Designing a minibinder against a bacterial adenine methyltransferase

A negatively charged glutamate sits in a loop of this bacterial adenine methyltransferase, right beside a tryptophan. Our starting design, a 64-residue minibinder with three helices, gathers its second and third helices around that glutamate.

Target sequence: MKLGFSHEDRNSANVDWYTPPWVFQRLGLDFDLDPCQPPDGIEWIPAKRRFSVHDDGLTQPWSGRVWLNPPYGKHTPAWLERMHNHRNGVALVFARTDCAWFHESVAKADAILFLRGRVKFVDGLGVTGGSGAGSGSMLVAWGRENVDALSAMRDLGHLVHNVKLRGRAL

Starting binder: SQEERNEEKVKKMIASVAQYQRDFLEKWLARVEASYATGKPSPKRAARLKLEIRALKRYLEENQ

Folding the sequences together gives this model.
């Protein structure tokens, strides 16, 4: 069976898959909170605070700039709705334009960078999963500074802003 | 050995930071050292942190 991956969907032996360091290096942002880290934490993720499954990060107070790589599954919509209402952060999710959460939350974000290729997620020792994720991924930004960070990464994919068309956009 | 294979994987992860920004790697190292010194890590996490520390320090020394 080929594995299509989010950091939790591949967890047949409690091995979680995490965002590789290069994403954070390219973003160039420091985050105040990562509400979805493994209990032990991941040190290349530049977040001052972290919550894990033991903290119930979805219901904790959020403040500052949030990094969100939410669990994929039935709770994904709630995580993205929380980020949308928080309005300051960056999410990394599969580019599933067919899911309700895309239309209810992601499409209303300030910018989306659809990444070219597939992200090769890593385990806690930096091992990439085989051929990479089972689908494409996108970075989603709420807040001007976070949009600017995605704009600086536009060489990595296709950037869409949530802006009004003016004049000759066609 | 397994330890040698794990170390090579960490080296590849460090190298994947294309067009290396030394500041990113130094901040990563500082976080790992703090976690190792004060976090009371499990044996598996402690092994990971030690590999990251060694690989990051070597890379920074070798690449100015």
């Amino acid at each position: 069976m080929k594995l299509g991956f989010s950091h939790e969907d591949r967890n047949s032996a409690n091995v979680d898959w995490y965002t590789p360091p290069w994403v954070f290096q390219r973003l160039g942002l420091d985050f105040d909170l990562d509400p979805c880290q493994p209990p032990d934490g991941i040190e290349w993720i530049p977040a001052k605070r972290r919550f894990s499954v033991h903290d119930d990060g979805l219901t904790q107070p959020w403040s500052g700039r949030v990094w969100l790589n939410p669990p994929y599954g039935k709770h994904t919509p709630a995580w993205l709705e929380r980020m949308h209402n928080h309005r300051n952060g960056v999410a990394l999710v599969f580019a599933r334009t067919d899911c309700a959460w895309f239309h209810e939350s992601v499409a209303k974000a300030d910018a989306i960078l659809f990444l070219r290729g597939r992200v090769k997620f890593v385990d806690g020792l930096g091992v990439t999963g085989g051929s990479g994720a089972g689908s494409g991924s996108m970075l989603v930004a709420w807040g001007r500074e976070n949009v600017d960070a995605l704009s600086a990464m536009r060489d990595l994919g296709h950037l869409v802003h949530n802006v009004k068309l003016r004049g000759r956009a066609l | 050995s397994q330890e040698e294979r794990n170390e090579e994987k960490v080296k590849k992860m460090i190298a994947s930071v294309a067009q290396y920004q030394r500041d990113f790697l130094e901040k990563w190292l500082a976080r790992v050292e703090a976690s190792y010194a004060t976090g009371k890590p499990s044996p598996k996490r402690a092994a990971r942190l030690k590999l990251e520390i060694r690989a990051l320090k070597r890379y920074l020394e070798e690449n100015q």

The glutamate is the target's E43. Nearby, target residues P21, F24 and W44 offer a nonpolar surface, and the binder's first helix reaches another target loop, G124 to V127. Every structure and every change in binding described here is a computer prediction, with nothing measured. Each trial mutates the parent sequence, meaning the best design so far.

Q: Could R31→V/R48→V/L49→E give the binder a tighter hold on the target?

A: No, the predicted hold is looser. In the parent, R31 hydrogen-bonds to the backbone of target E43, R48 forms a salt bridge with its side chain, and L49 rests against it. The variant cannot be placed reliably, but valines cannot make those polar bonds, and E49 would bring like charges together. Any of the three mutations could be responsible.

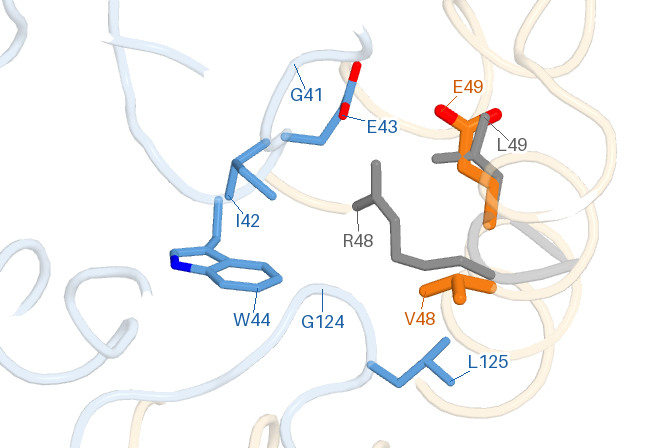
R48→V and L49→E overlaid on the parent's pose near target G41, E43 and L125, with old side chains gray, new ones orange and target residues blue. These views use one predicted model apiece and draw its polar contacts as dashes; only those that persist from model to model count as bonds in the text.

Q: How does F24→H alter the way the binder recognises the target?

A: Recognition is predicted to worsen. The binder's F24, on helix 2, lies against Q25 and the target's own F24. Histidine keeps a ring but is smaller and more polar, which probably suits this surface less well. No dependable arrangement emerges to show its contacts.

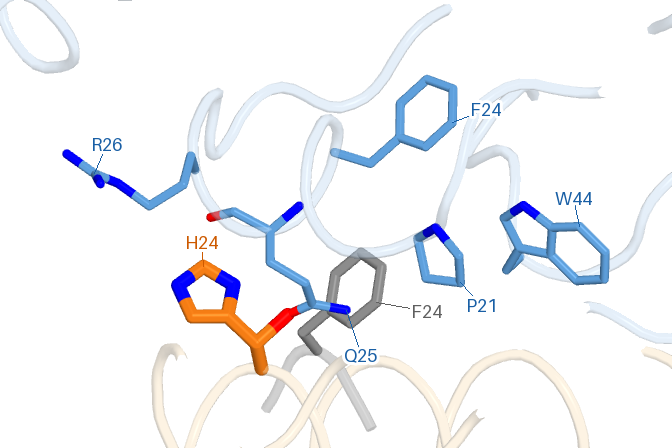
The binder's F24→H beside target P21, F24, Q25 and W44.

Q: How would binding shift if the binder took on N6→F?

A: It is not expected to shift, so the parent sequence stays. On helix 1, both asparagine and phenylalanine touch target L125. The binder's K9 and M13 trade some contacts, and its R48 loses a hydrogen bond to the backbone of target G41. A larger, greasier side chain here seems to bring no net gain.

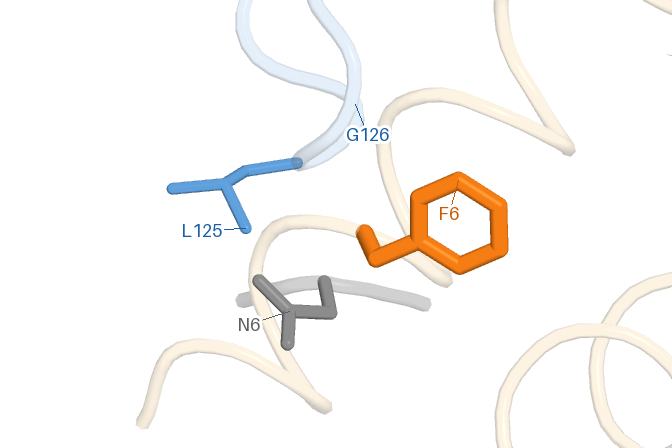
N6→F next to target L125 and G126.

Q: What does R31→Q do to the binder's affinity?

A: It lowers the predicted affinity. From helix 2, R31 bonds to the target's E43 backbone and lies along P46. Glutamine can also donate a hydrogen bond, but it is shorter and uncharged. Its placement is uncertain, so we can only infer that arginine's reach or charge matters.

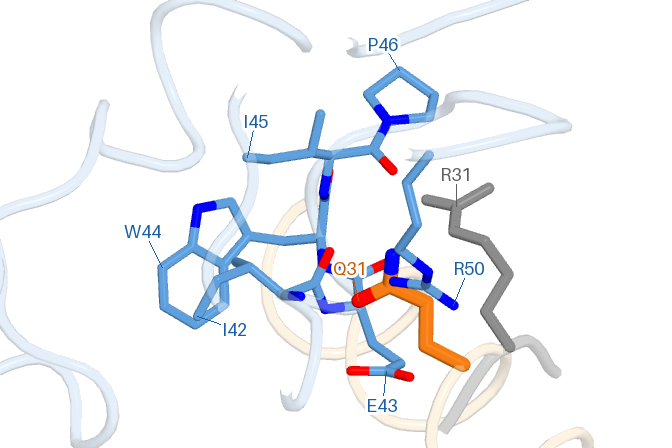
R31→Q superimposed on the parent's pose, near target E43, W44 and P46.

Q: Is the binder mutation F24→V positive, negative or null for affinity?

A: Most likely negative, by the prediction. The variant has no convincing docked position, and a short, branched valine probably cannot cover target F24 and Q25 as the phenyl ring does. Together with the histidine result, this suggests that both size and nonpolar character count.

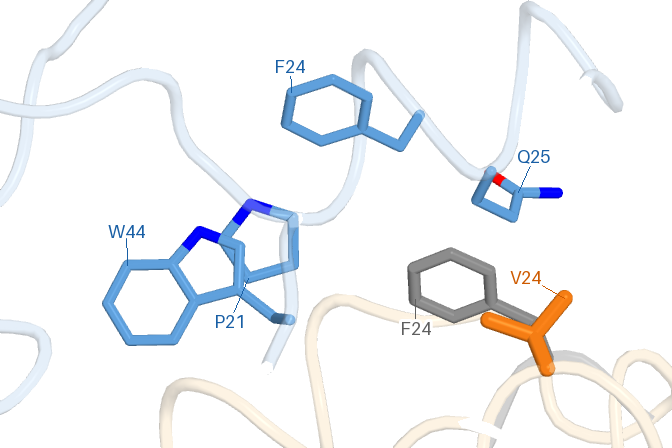
The binder's F24→V with target P21, F24, Q25 and W44.

Q: Would the M13→L/R45→Y/R48→I variant outcompete the parent sequence for the target?

A: No, it is predicted to lose. The parent's M13 touches target P21, W44 and G126. On helix 3, R45 and R48 pair with target E43 and bond to the backbones of D40 and G41, respectively. The new contacts are unresolved; losing positive charge around E43 is a plausible cause, though it cannot be separated from the change at M13.

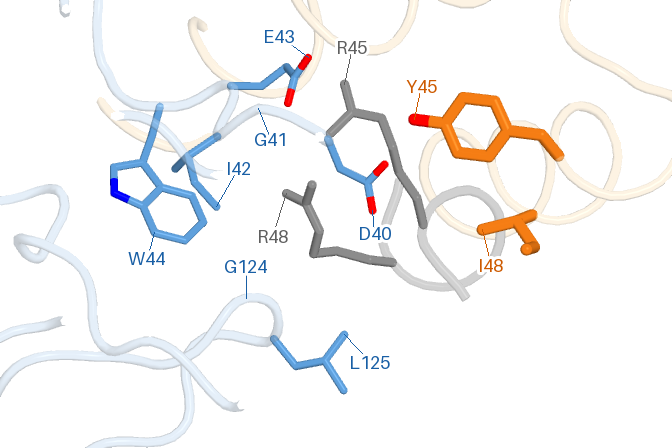
R45→Y and R48→I laid over the parent's pose, by target D40, G41, E43 and L125.

Q: Could V17→S tighten the binder's grip?

A: No, the modelled grip loosens. V17, on helix 1, nestles against target P21 and Q25. Serine is smaller and polar, so it presumably offers the proline ring less to pack against, although the variant's position is too uncertain to check.

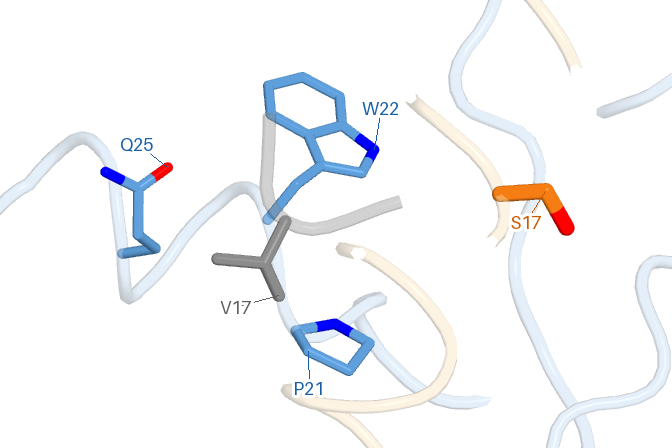
V17→S on the parent's pose, facing target P21, W22 and Q25.

Q: How does K27→R affect recognition of the target?

A: Predicted recognition improves, and this variant becomes the parent sequence. K27, on helix 2, only grazes target D30, whereas R27 forms a salt bridge with it. The charge is the same, so arginine's longer reach and broad tip probably make the difference. Elsewhere, the binder's R45 gains contact with target G41, and its V17 loses contact with target Q25.

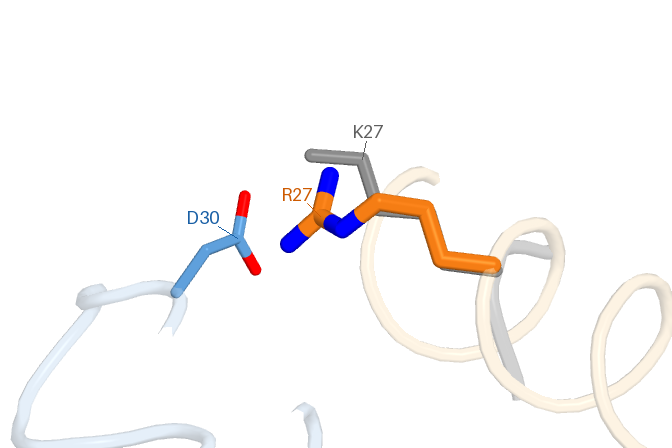
K27→R alongside target D30.

Q: Which way would binding move with R31→P?

A: It is expected to weaken sharply. Proline cannot reproduce R31's hydrogen bond to the target's E43 backbone and is unlikely to reach P46. It also lacks the backbone NH that a helix relies on, so it may distort helix 2. No trustworthy complex is available to confirm that.

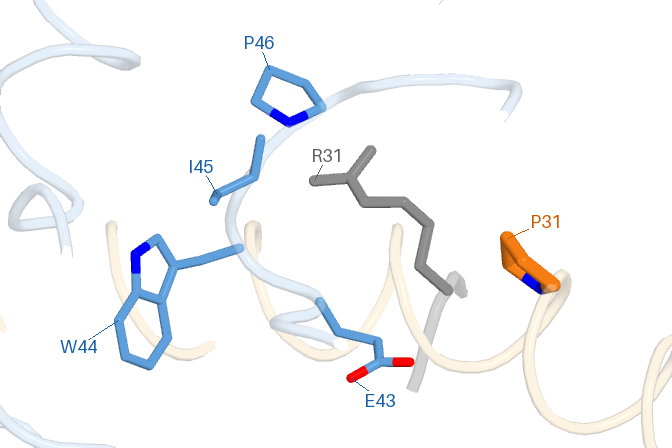
R31→P placed on the parent's pose, with target E43, W44 and P46.

Q: What does S42→K do to affinity?

A: Computed affinity falls steeply. S42 sits in a binder loop and scarcely meets target D40, and the variant finds no clear position, so the contacts do not explain the loss. Lysine might look attractive near an aspartate, but perhaps serine helps shape the turn into helix 3.

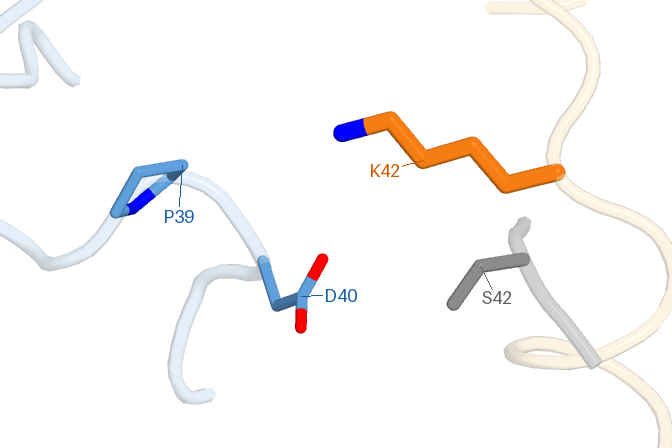
S42→K overlaid on the parent's pose near target P39 and D40.

Q: Does N6→V/K9→W/W28→N rate as positive, negative or null for affinity?

A: Strongly negative, according to the prediction. The parent's N6 and K9 touch target L125 and V127, while W28, on helix 2, spans target P21, E43 and W44. Trading that broad ring for a small amide is the likeliest problem, but the mutations come together and their new contacts are unknown.

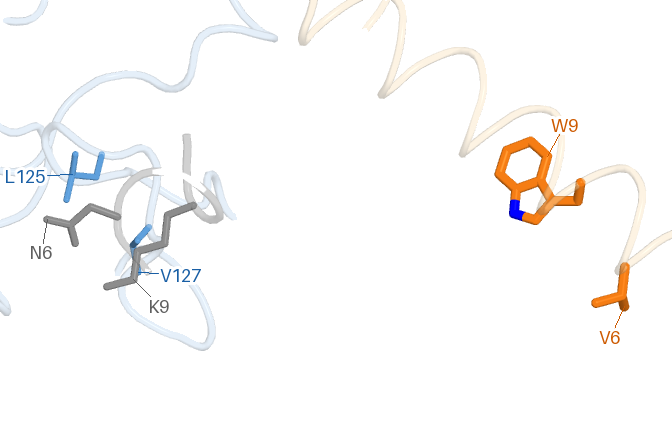
N6→V and K9→W on the parent's pose, beside target L125 and V127.

Q: Would a binder carrying N6→L/F24→H/S35→K beat the parent sequence to the target?

A: No, it is expected to lose by a wide margin. In the parent, N6 meets target L125, F24 covers target P21, F24 and Q25, and S35 hydrogen-bonds to target E43. F24→H was already unfavorable alone, and lysine may be too long for serine's close approach despite its complementary charge. How the variant would sit is unclear.

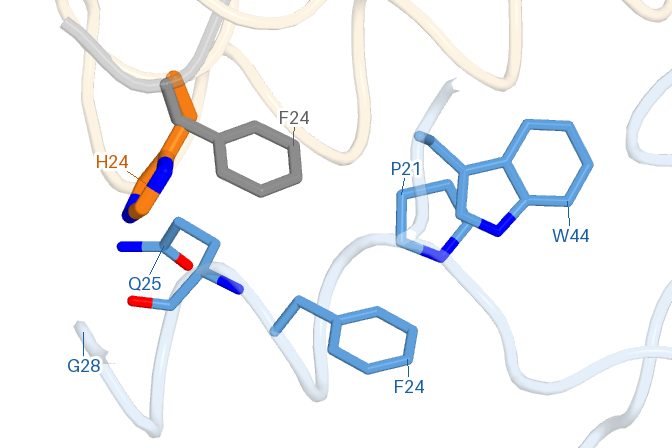
The binder's F24→H superimposed on the parent's pose, near target P21, F24 and Q25.

Q: Could Q21→L/F24→T/R31→V give the binder a firmer hold?

A: No, the computed hold is far looser. These mutations replace the binder's Q21, which leans on target Q25, along with its F24 ring and the arginine that bonds to the target's E43 backbone. The variant cannot be docked with any certainty, but the loss fits the earlier single mutations at binder positions 24 and 31.

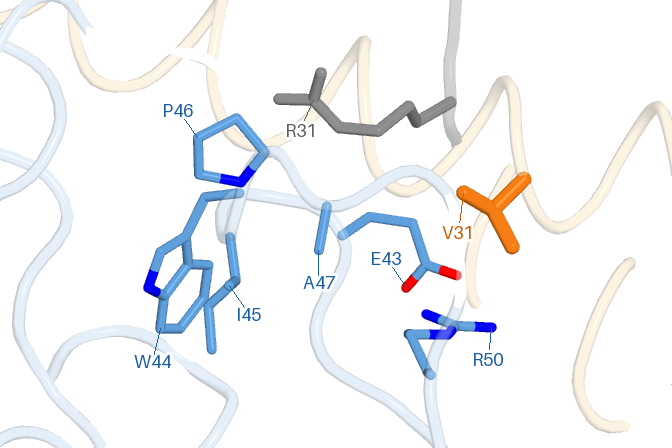
R31→V laid over the parent's pose, with target E43, W44, P46 and R50.

Q: How does Q21→S/F24→K/W28→M change the binder's recognition of the target?

A: Modelled recognition worsens. The parent's Q21 meets target Q25, and its F24 and W28 together cover target P21, F24 and W44. Flexible side chains, one of them charged, are probably poor substitutes for those rings. Without a reliable structure or separate tests, the loss cannot be assigned to one mutation.

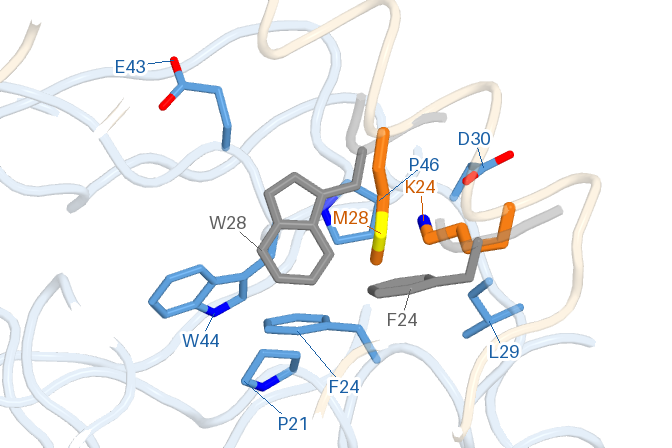
The binder's F24→K and W28→M on the parent's pose, by target P21, F24, E43 and W44.

Q: How would binding respond to M13→A/R45→K/E52→Q?

A: It is predicted to strengthen greatly, and all three mutations pass into the parent sequence. M13 lay against target P21, W44, L125 and G126, whereas A13 only brushes L125 and V127. K45 keeps arginine's salt bridge to target E43 and its bonds to the D40 and G41 backbones. E52 hardly touched target E43, W44 and G124, but Q52 hydrogen-bonds to the G124 backbone.

Other contacts rearrange too: the binder's S16 gains a bond to the target's G126 backbone and Y20 meets target P21, while the binder's N6 and V17 lose contacts and K9 moves from target V127 to L125. Alanine may let helix 1 resettle, and glutamine may relieve repulsion near E43, but neither effect is isolated.

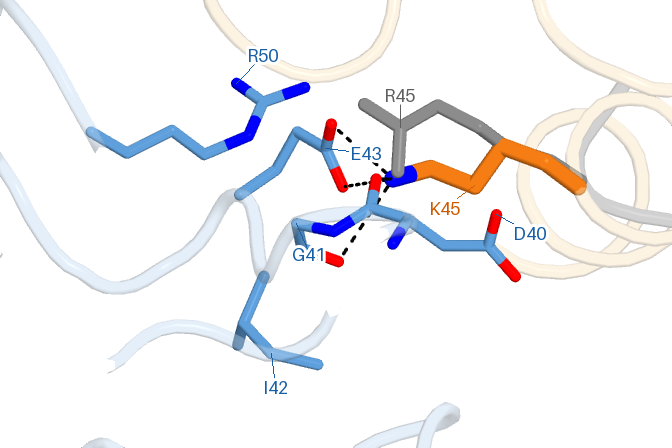
R45→K among target D40, G41, E43 and R50.

Q: What does Y20→D/F24→Y/S35→E do to the binder's affinity?

A: It lowers the predicted affinity severely. The parent's Y20 covers target P21, W22 and Q25, its F24 lies on target P21, F24 and Q25, and S35 bonds to target E43. The new geometry is uncertain, but aspartate removes a ring, tyrosine adds a hydroxyl at a largely nonpolar contact, and glutamate probably repels E43.

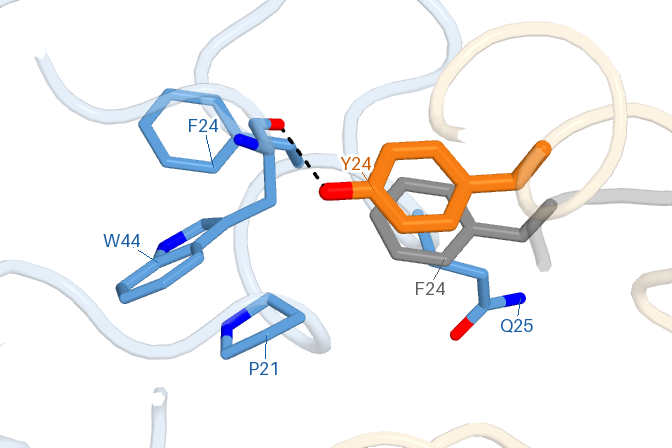
The binder's F24→Y next to target P21, F24, Q25 and W44.

Q: Is V32→T positive, negative or null for affinity?

A: Most likely positive in the prediction, so the mutation is kept. Both side chains rest against target E43 from helix 2, and threonine's hydroxyl may suit that charged neighbor better while preserving valine's shape. The binder's R48 regains a salt bridge with E43, although K45 and Q52 lose their bonds to target G41 and G124, and K9 leaves target L125. These mixed changes only partly explain the gain.

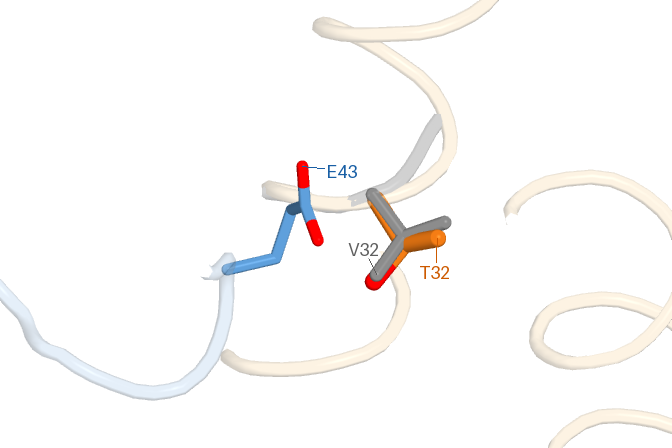
V32→T beside target E43.

The best design overall carries M13→A/K27→R/V32→T/R45→K/E52→Q. It is predicted to bind far better than the starting design, and its interface is modelled with confidence.

Final binder: SQEERNEEKVKKAIASVAQYQRDFLERWLARTEASYATGKPSPKKAARLKLQIRALKRYLEENQ

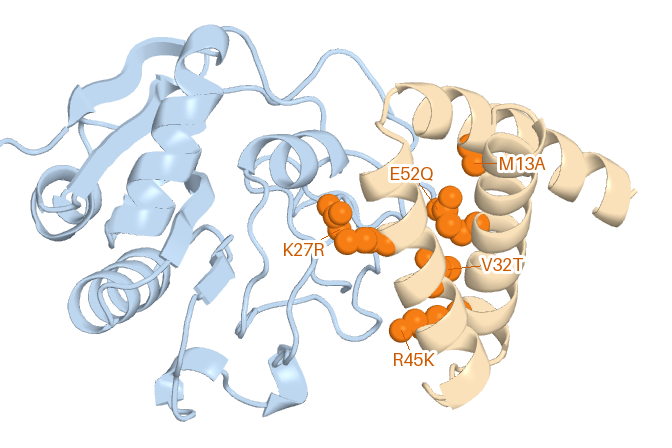
The whole final complex, with the target pale blue, the binder pale orange and side chains that differ from the start as orange spheres.

Against this target, the predictions favor an aromatic face beside a polar cradle for E43. The binder's Y20, F24 and W28 cover the target's P21, W22, F24 and W44, with binder Q21 meeting target Q25. The evidence is clearest at binder position 24, where phenylalanine beats both histidine and valine. Around E43, the favored arrangement has R31 reaching the backbone, positive K45 and R48 pairing with the carboxylate, small hydroxyl-bearing residues at 32 and 35, and nonpolar L49 alongside.

At the edges, the binder's K12, S16, R48 and Q52 engage the target's G124 to V127 loop. A small residue at binder position 13 and a neutral amide at 52 are favored as a package with K45. Arginine beats lysine at 27, although its salt bridge to target D30 is not among the final contacts. The predictions argue against replacing the aromatic rings, shortening R31, putting serine at 17 or lysine at 42, and, on the weaker evidence of combined mutations, removing positive charge or adding negative charge near the target's E43.